Researcher: How can a small helical protein cover exposed hydrophobic side chains while accommodating the charged ones around them? That is the problem at this largely helical site on a GAF domain-containing protein from Verrucomicrobiota.

The target is: MAAKKQMERTRALLAKVRQVSTQDYFQALCLDTSGDLDVDQTSVWTFDANLQKVECQCGYDALTEKFSRHQVLRQQDCPRYFRAIVEENYVCAPDVADHLATREFLESYFKPNGIVSLLDFIMHEDAVPFGIICCENRRGIRQWSDADRNYLRSIATLTSFLFLPAARV

The starting minibinder is: GREEVARMAREAKRALEELLASKRAVVRADPNDKRAAWLVDRSEHGIEMVDGISRALDNGDEVDLAANRGLFRLIHEWVRHGNQ

Here is the predicted structure of the unmutated complex.
Amino acid sequence: MAAKKQMERTRALLAKVRQVSTQDYFQALCLDTSGDLDVDQTSVWTFDANLQKVECQCGYDALTEKFSRHQVLRQQDCPRYFRAIVEENYVCAPDVADHLATREFLESYFKPNGIVSLLDFIMHEDAVPFGIICCENRRGIRQWSDADRNYLRSIATLTSFLFLPAARV
Amino acid sequence: GREEVARMAREAKRALEELLASKRAVVRADPNDKRAAWLVDRSEHGIEMVDGISRALDNGDEVDLAANRGLFRLIHEWVRHGNQ
Repeated sequence: MAAKKQMERTRALLAKVRQVSTQDYFQALCLDTSGDLDVDQTSVWTFDANLQKVECQCGYDALTEKFSRHQVLRQQDCPRYFRAIVEENYVCAPDVADHLATREFLESYFKPNGIVSLLDFIMHEDAVPFGIICCENRRGIRQWSDADRNYLRSIATLTSFLFLPAARV
Repeated sequence: GREEVARMAREAKRALEELLASKRAVVRADPNDKRAAWLVDRSEHGIEMVDGISRALDNGDEVDLAANRGLFRLIHEWVRHGNQ
């Protein structure tokens, strides 16, 4: 309920959006989301032109306080996930082992990274899929609340409405 | 100050409400128009975000005035530019 604290870094960068690099914006997104939702890691991934892969443009591990980049996930290895995120706008998996869209890459992605719970939301650029913001927990199954989903929908909305259109110029 | 930012919030909300009404009419006429449906969804959520900030201002809560001034200006410009 403390509106002034939510998305503080992200909103500050949006106030000067024409002077902000994409990487600086994604780092603010990850820091705000990790802190505001108290999740173990947040990451931003972008689609290629044909929606055949997503590449991590910014990952933030809140437990080590380190950023990472460049991991790739391919549609051919997780086709149900790609369909779900594009068609439904989000994937909410309290337990990634139990969700149809996430279990197909459990062994290749979630288990090696120690991820047990996931909340992802799509971002669009002018109504076309652009990327995904991911919240992931390693320390246990998490029942994502309405507030959690609204937060991620909100930050995806700000990015889609305000940042991406301005960043193209 | 606070009064200027509150006024800008109301203006941003009004702009989003106009966009929402316009795109709801488009969706009613063509339920398969995915871009219009997307704009309805985003406008509804944008209004919720602006309302949250307005409530914080009304309650006397601490609000980052500079960041929100810029945000509301950008929302207003986006709505007007994208809906010519």

Modeller: All structures and binding effects here are computed predictions, not laboratory measurements. Initially, the binder's second helix lies along target Arg153, Thr157 and Phe161, while its third covers target Leu14, Val17 and Leu162.

Researcher: What happens with A37L and R42M, in the second helix?

Modeller: Predicted binding is greatly improved, making this the current lead. Binder Arg42 hydrogen-bonded to target Thr157 but sat near the similarly charged Arg153. Met42 packs against Thr157, perhaps escaping that repulsion. Position 37 makes no steady contact either way, but the pose shifts, and neither change is isolated.

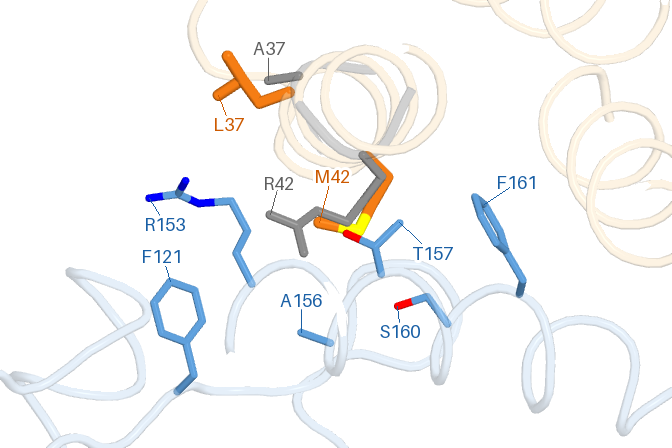
R42M and A37L near target Arg153, Thr157 and Phe161, with old side chains gray, new ones orange and target residues blue. Each close-up shows one of several predicted models, with close polar atoms joined by dashes; only those that persist from model to model count as bonds in the text.

Researcher: And M42V with L71K?

Modeller: The pair ranks far lower, with no reliable pose. In the current lead, binder Met42 rests on target Thr157, and the third helix's Leu71 on target Leu14 and Phe161. Burying lysine's charge among those hydrophobic groups could be costly.

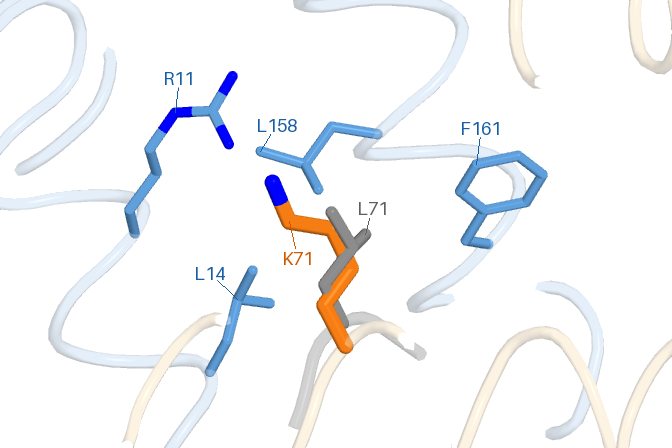
L71K overlaid on the earlier pose, near target Leu14 and Phe161.

Researcher: How do H45K and I75A fare?

Modeller: They are predicted to weaken binding greatly. Binder Lys45 still meets target Arg153 and Thr157, but loses histidine's hydrogen bond to Arg153 and brings like charges together. In the third helix, Ala75 scarcely reaches target Phe161, which Ile75 covered. Either could be responsible.

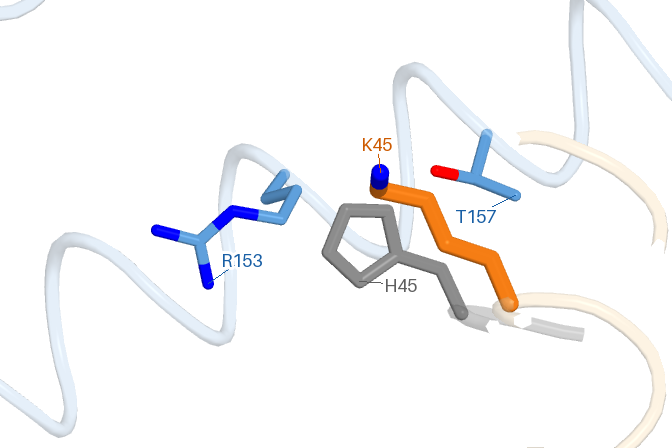
H45K beside target Arg153 and Thr157.

Researcher: What about A56R and A66L?

Modeller: Predicted binding is essentially unchanged, so the current lead stays. Binder Arg56 brushes target Ala3 and Lys4, where alanine had no steady contact, and Leu66 turns a glancing touch on target Ala15 into packing. These peripheral contacts apparently add little.

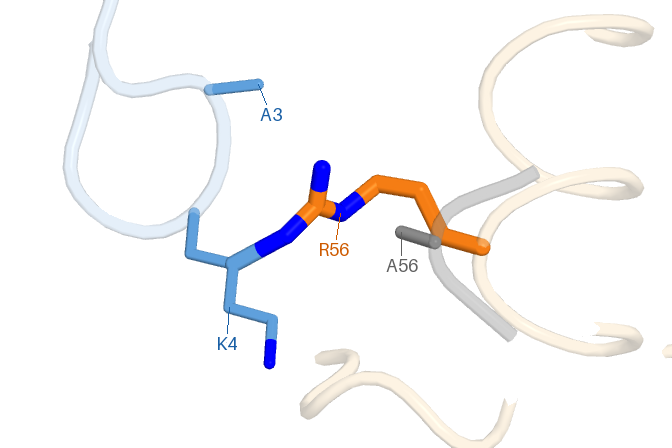
A56R near target Ala3 and Lys4.

Researcher: And E62D, in a loop, with E77Q in the third helix?

Modeller: They are predicted to be tolerated, without displacing the current lead. Binder Asp62 loses a faint contact with target Lys5. Gln77 gives up glutamate's salt bridge to target Arg18, suggesting that this pairing is dispensable.

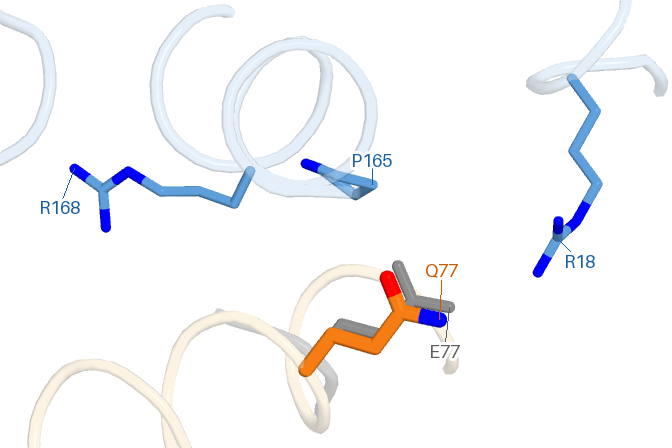
E77Q near target Arg18, Pro165 and Arg168.

Researcher: What does the step with H45Y and I53E give?

Modeller: It scores far below the current lead, with no dependable placement. Tyrosine may be too bulky where binder His45 fits against target Arg153 and Thr157. Ile53 had no steady target contact, though glutamate there might disturb the binder's own packing.

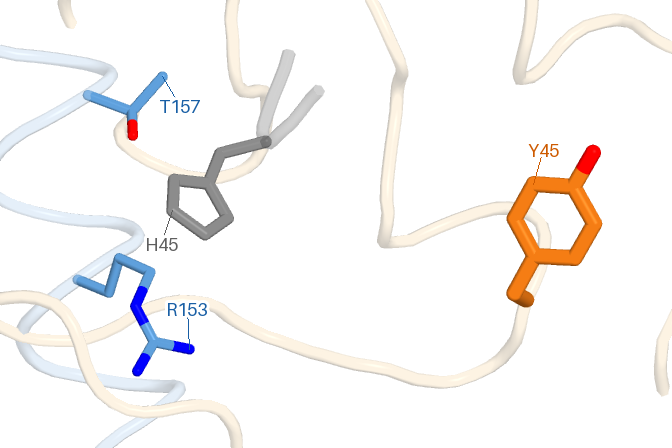
H45Y overlaid on the earlier pose, beside target Arg153 and Thr157.

Researcher: What of M49K with I75K?

Modeller: Predicted binding is sharply reduced, and the arrangement becomes uncertain. Binder Met49 packed against target Thr157, and Ile75 against Phe161. Both changes put charge where nonpolar side chains met the target, plausibly making water harder to shed.

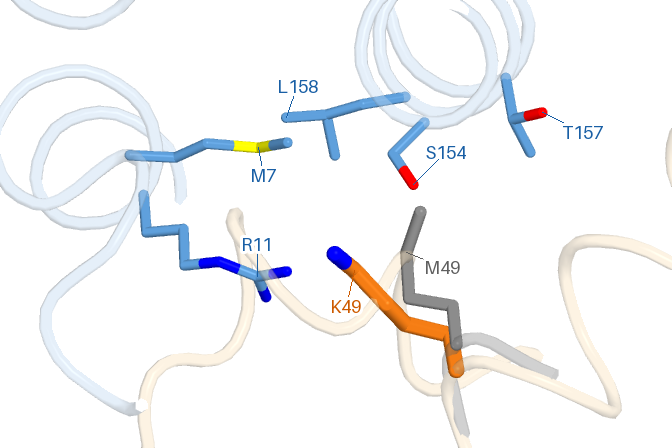
M49K overlaid on the earlier pose, near target Ser154, Thr157 and Leu158.

Researcher: And A67W with W78R, both in the third helix?

Modeller: The pair is predicted to be advantageous and becomes the current lead. Binder Trp67 packs on target Arg11 and Leu14, which alanine only grazed. Trp78 lay against target Phe161 and Leu164; Arg78 hydrogen-bonds to Phe161's backbone and lines Phe161, Leu162 and Pro165. Arginine offers both a nonpolar stem and a polar tip, though the pose shifts and the credit cannot be divided.

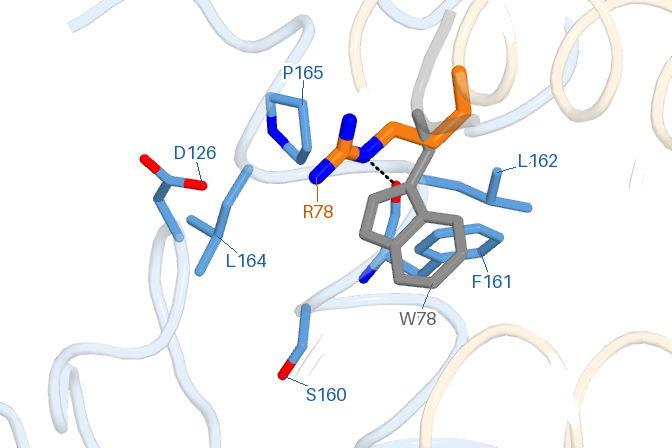
W78R near target Asp126, Phe161, Leu162 and Pro165.

Researcher: How about H45L with E62D?

Modeller: That ranks far lower. Binder Leu45 keeps the packing on target Arg153 and Thr157 but cannot make histidine's hydrogen bond to Thr157. Asp62 preserves the salt bridge that glutamate makes with target Lys4 in this pose, and was tolerated earlier, so suspicion falls on position 45.

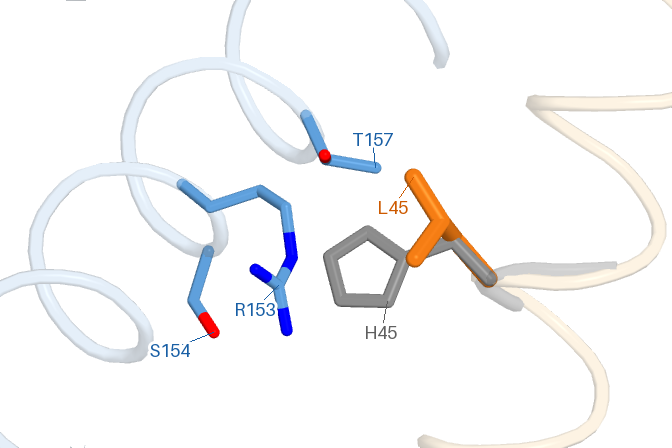
H45L beside target Arg153, Ser154 and Thr157.

Researcher: What follows from E62Y and R78E?

Modeller: Predicted binding is reduced. Binder Tyr62 trades the salt bridge to target Lys4 for packing on Lys5. Glu78 loses arginine's contact with target Leu162 and its hydrogen bond to Phe161's backbone; a carboxylate cannot donate to a backbone carbonyl.

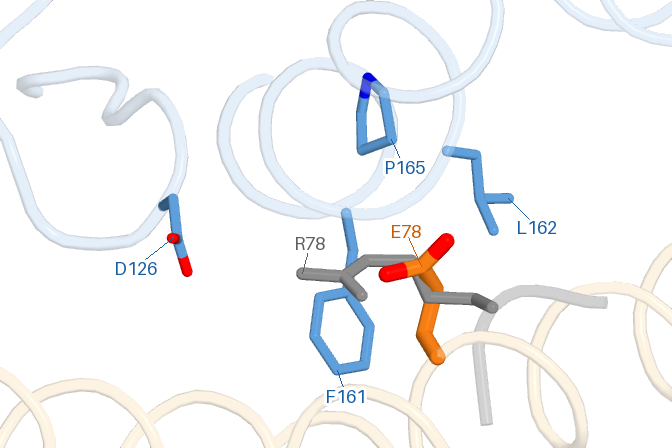
R78E near target Asp126, Phe161 and Pro165.

Researcher: And M42K with W67A?

Modeller: This scores above the current lead and replaces it. Binder Lys42 packs on target Thr157 and Phe161 as methionine did, while Ala67 gives up tryptophan's packing on target Arg11 and Leu14. Elsewhere, binder Trp38 gains contact with Phe161, and Leu74 with target Val17, which may help. Position 42 evidently accepts positive charge, so any earlier trouble with arginine probably involved its shape or placement.

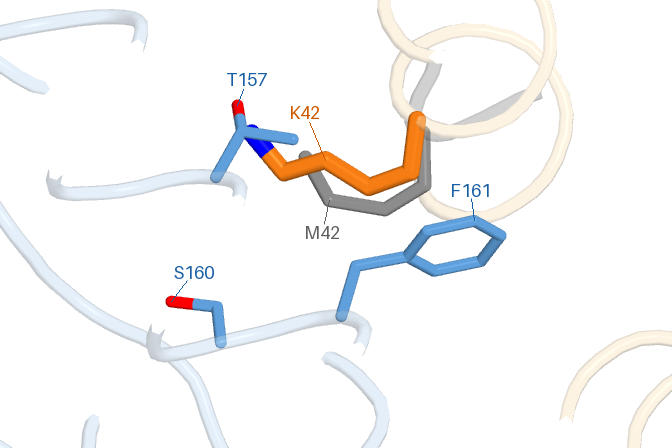
M42K beside target Thr157, Ser160 and Phe161.

Researcher: What do L74F and I75A do in the third helix?

Modeller: They are predicted to be very damaging. Binder Phe74 keeps leucine's contact with target Val17 but loses Leu14, and Ala75 hardly reaches target Leu162, where isoleucine packed. A bigger ring apparently cannot compensate for a shortened neighbour.

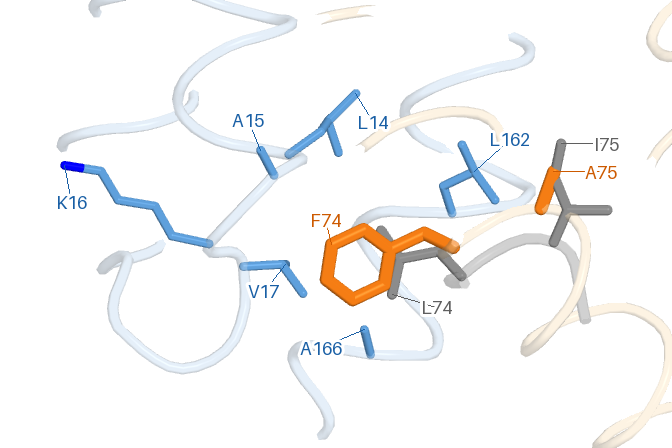
L74F and I75A near target Leu14, Val17 and Leu162.

Researcher: And E62P with G70A?

Modeller: Predicted binding is about unchanged, and neither is kept. Binder Pro62 loses glutamate's packing on target Lys4, while Ala70 settles against target Ala15, which glycine only skimmed. Both effects may be small, or they may cancel.

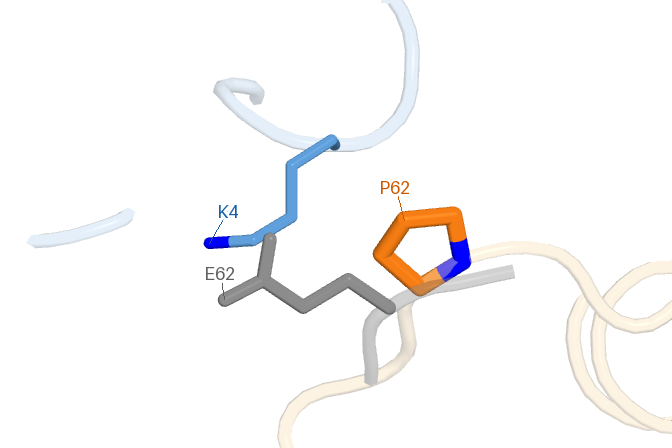
E62P near target Lys4.

Researcher: Where does M49Q with R78E land?

Modeller: It scores far below the current lead. Binder Gln49 exchanges methionine's packing on target Leu158 for a hydrogen bond to Ser154. Glu78 retains its packing but loses arginine's hydrogen bond to target Phe161's backbone and salt bridge to Asp126, an acid it may now repel.

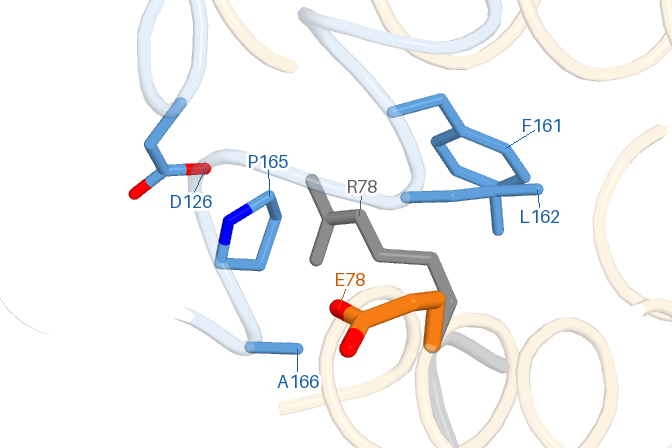
R78E near target Asp126, Phe161 and Leu162.

Researcher: What about K42V and R78F?

Modeller: They are predicted to be tolerated, leaving the current lead in place. The pose shifts: binder Val42 meets target Ser160 and Phe161, losing Thr157, and Phe78 packs on target Phe161 and Leu164 without arginine's polar bonds. Aromatic packing seems a workable alternative. Valine's acceptability here also points towards L71K in the earlier pairing.

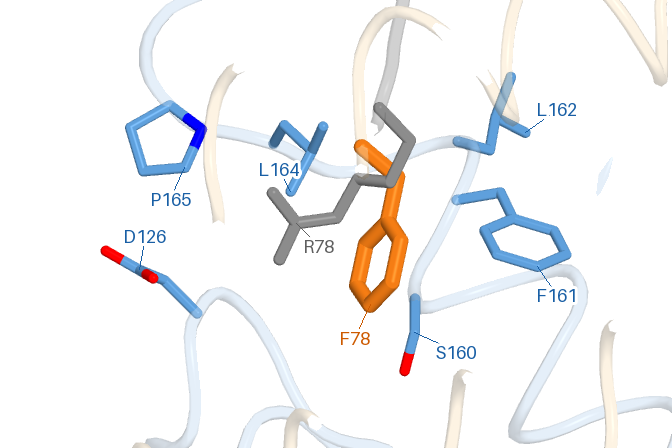
R78F near target Phe161, Leu164 and Pro165.

Researcher: And R35K with S43K, in the second helix?

Modeller: They are predicted to weaken binding greatly, and no convincing pose emerges. Binder Arg35 formed a salt bridge with target Asp126, whose geometry lysine may not reproduce. Ser43 just touched target Phe161, so lysine there might crowd the interface. The cause remains unresolved.

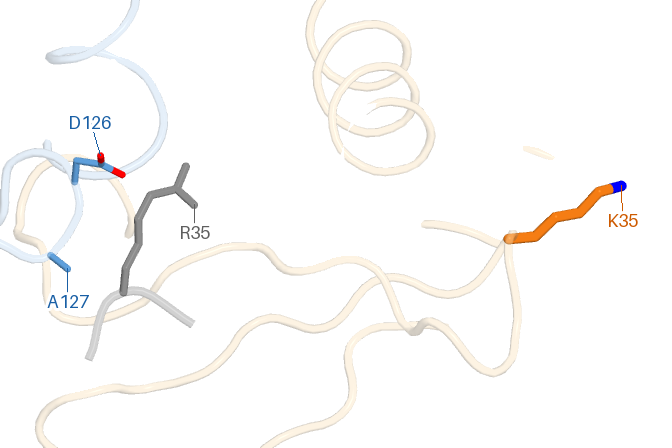
R35K overlaid on the earlier pose, near target Asp126 and Ala127.

Researcher: Which design ranks highest overall?

Modeller: The current lead, carrying A37L, R42K and W78R, ranks far higher than the start and has a confidently predicted interface.

Its sequence is: GREEVARMAREAKRALEELLASKRAVVRADPNDKRALWLVDKSEHGIEMVDGISRALDNGDEVDLAANRGLFRLIHERVRHGNQ

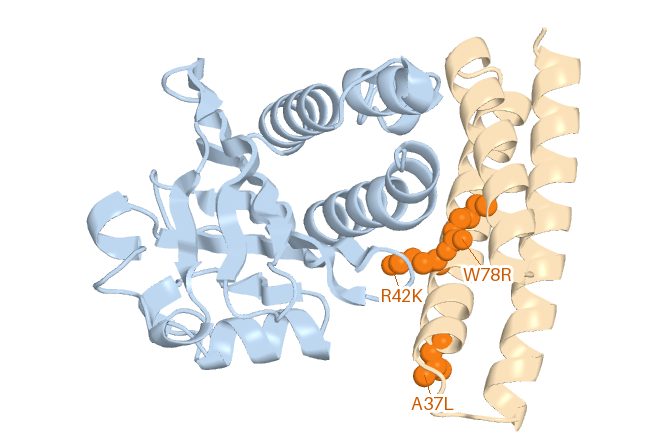
The final complex, target pale blue and binder pale orange, with side chains that differ from the start as orange spheres.

Researcher: What does this target want from a binder?

Modeller: The predictions favor a hydrophobic centre with well-placed polar partners, although paired changes leave individual contributions uncertain. Binder Leu16, Leu19, Trp38 and Lys42's stem surround target Phe161. Binder Met49 covers target Leu158, Leu71 and Ile75 cover Leu162, and Leu74 covers Leu14 and Val17.

For polar contacts, they favor binder His45, hydrogen-bonding to target Ser154 and Thr157, and Arg35 and Arg78, pairing with target Asp126. Binder Trp38 also hydrogen-bonds to target His124, while Asp41 and Glu48 pair with target Arg153. Binder positions 42 and 62 accept varied side chains, and 78 can be aromatic.

They argue against lysine at binder positions 49, 71 or 75, glutamine at 49, shrinking Ile75, replacing His45 or putting an acid at 78, and urge caution with R35K, S43K and L74F.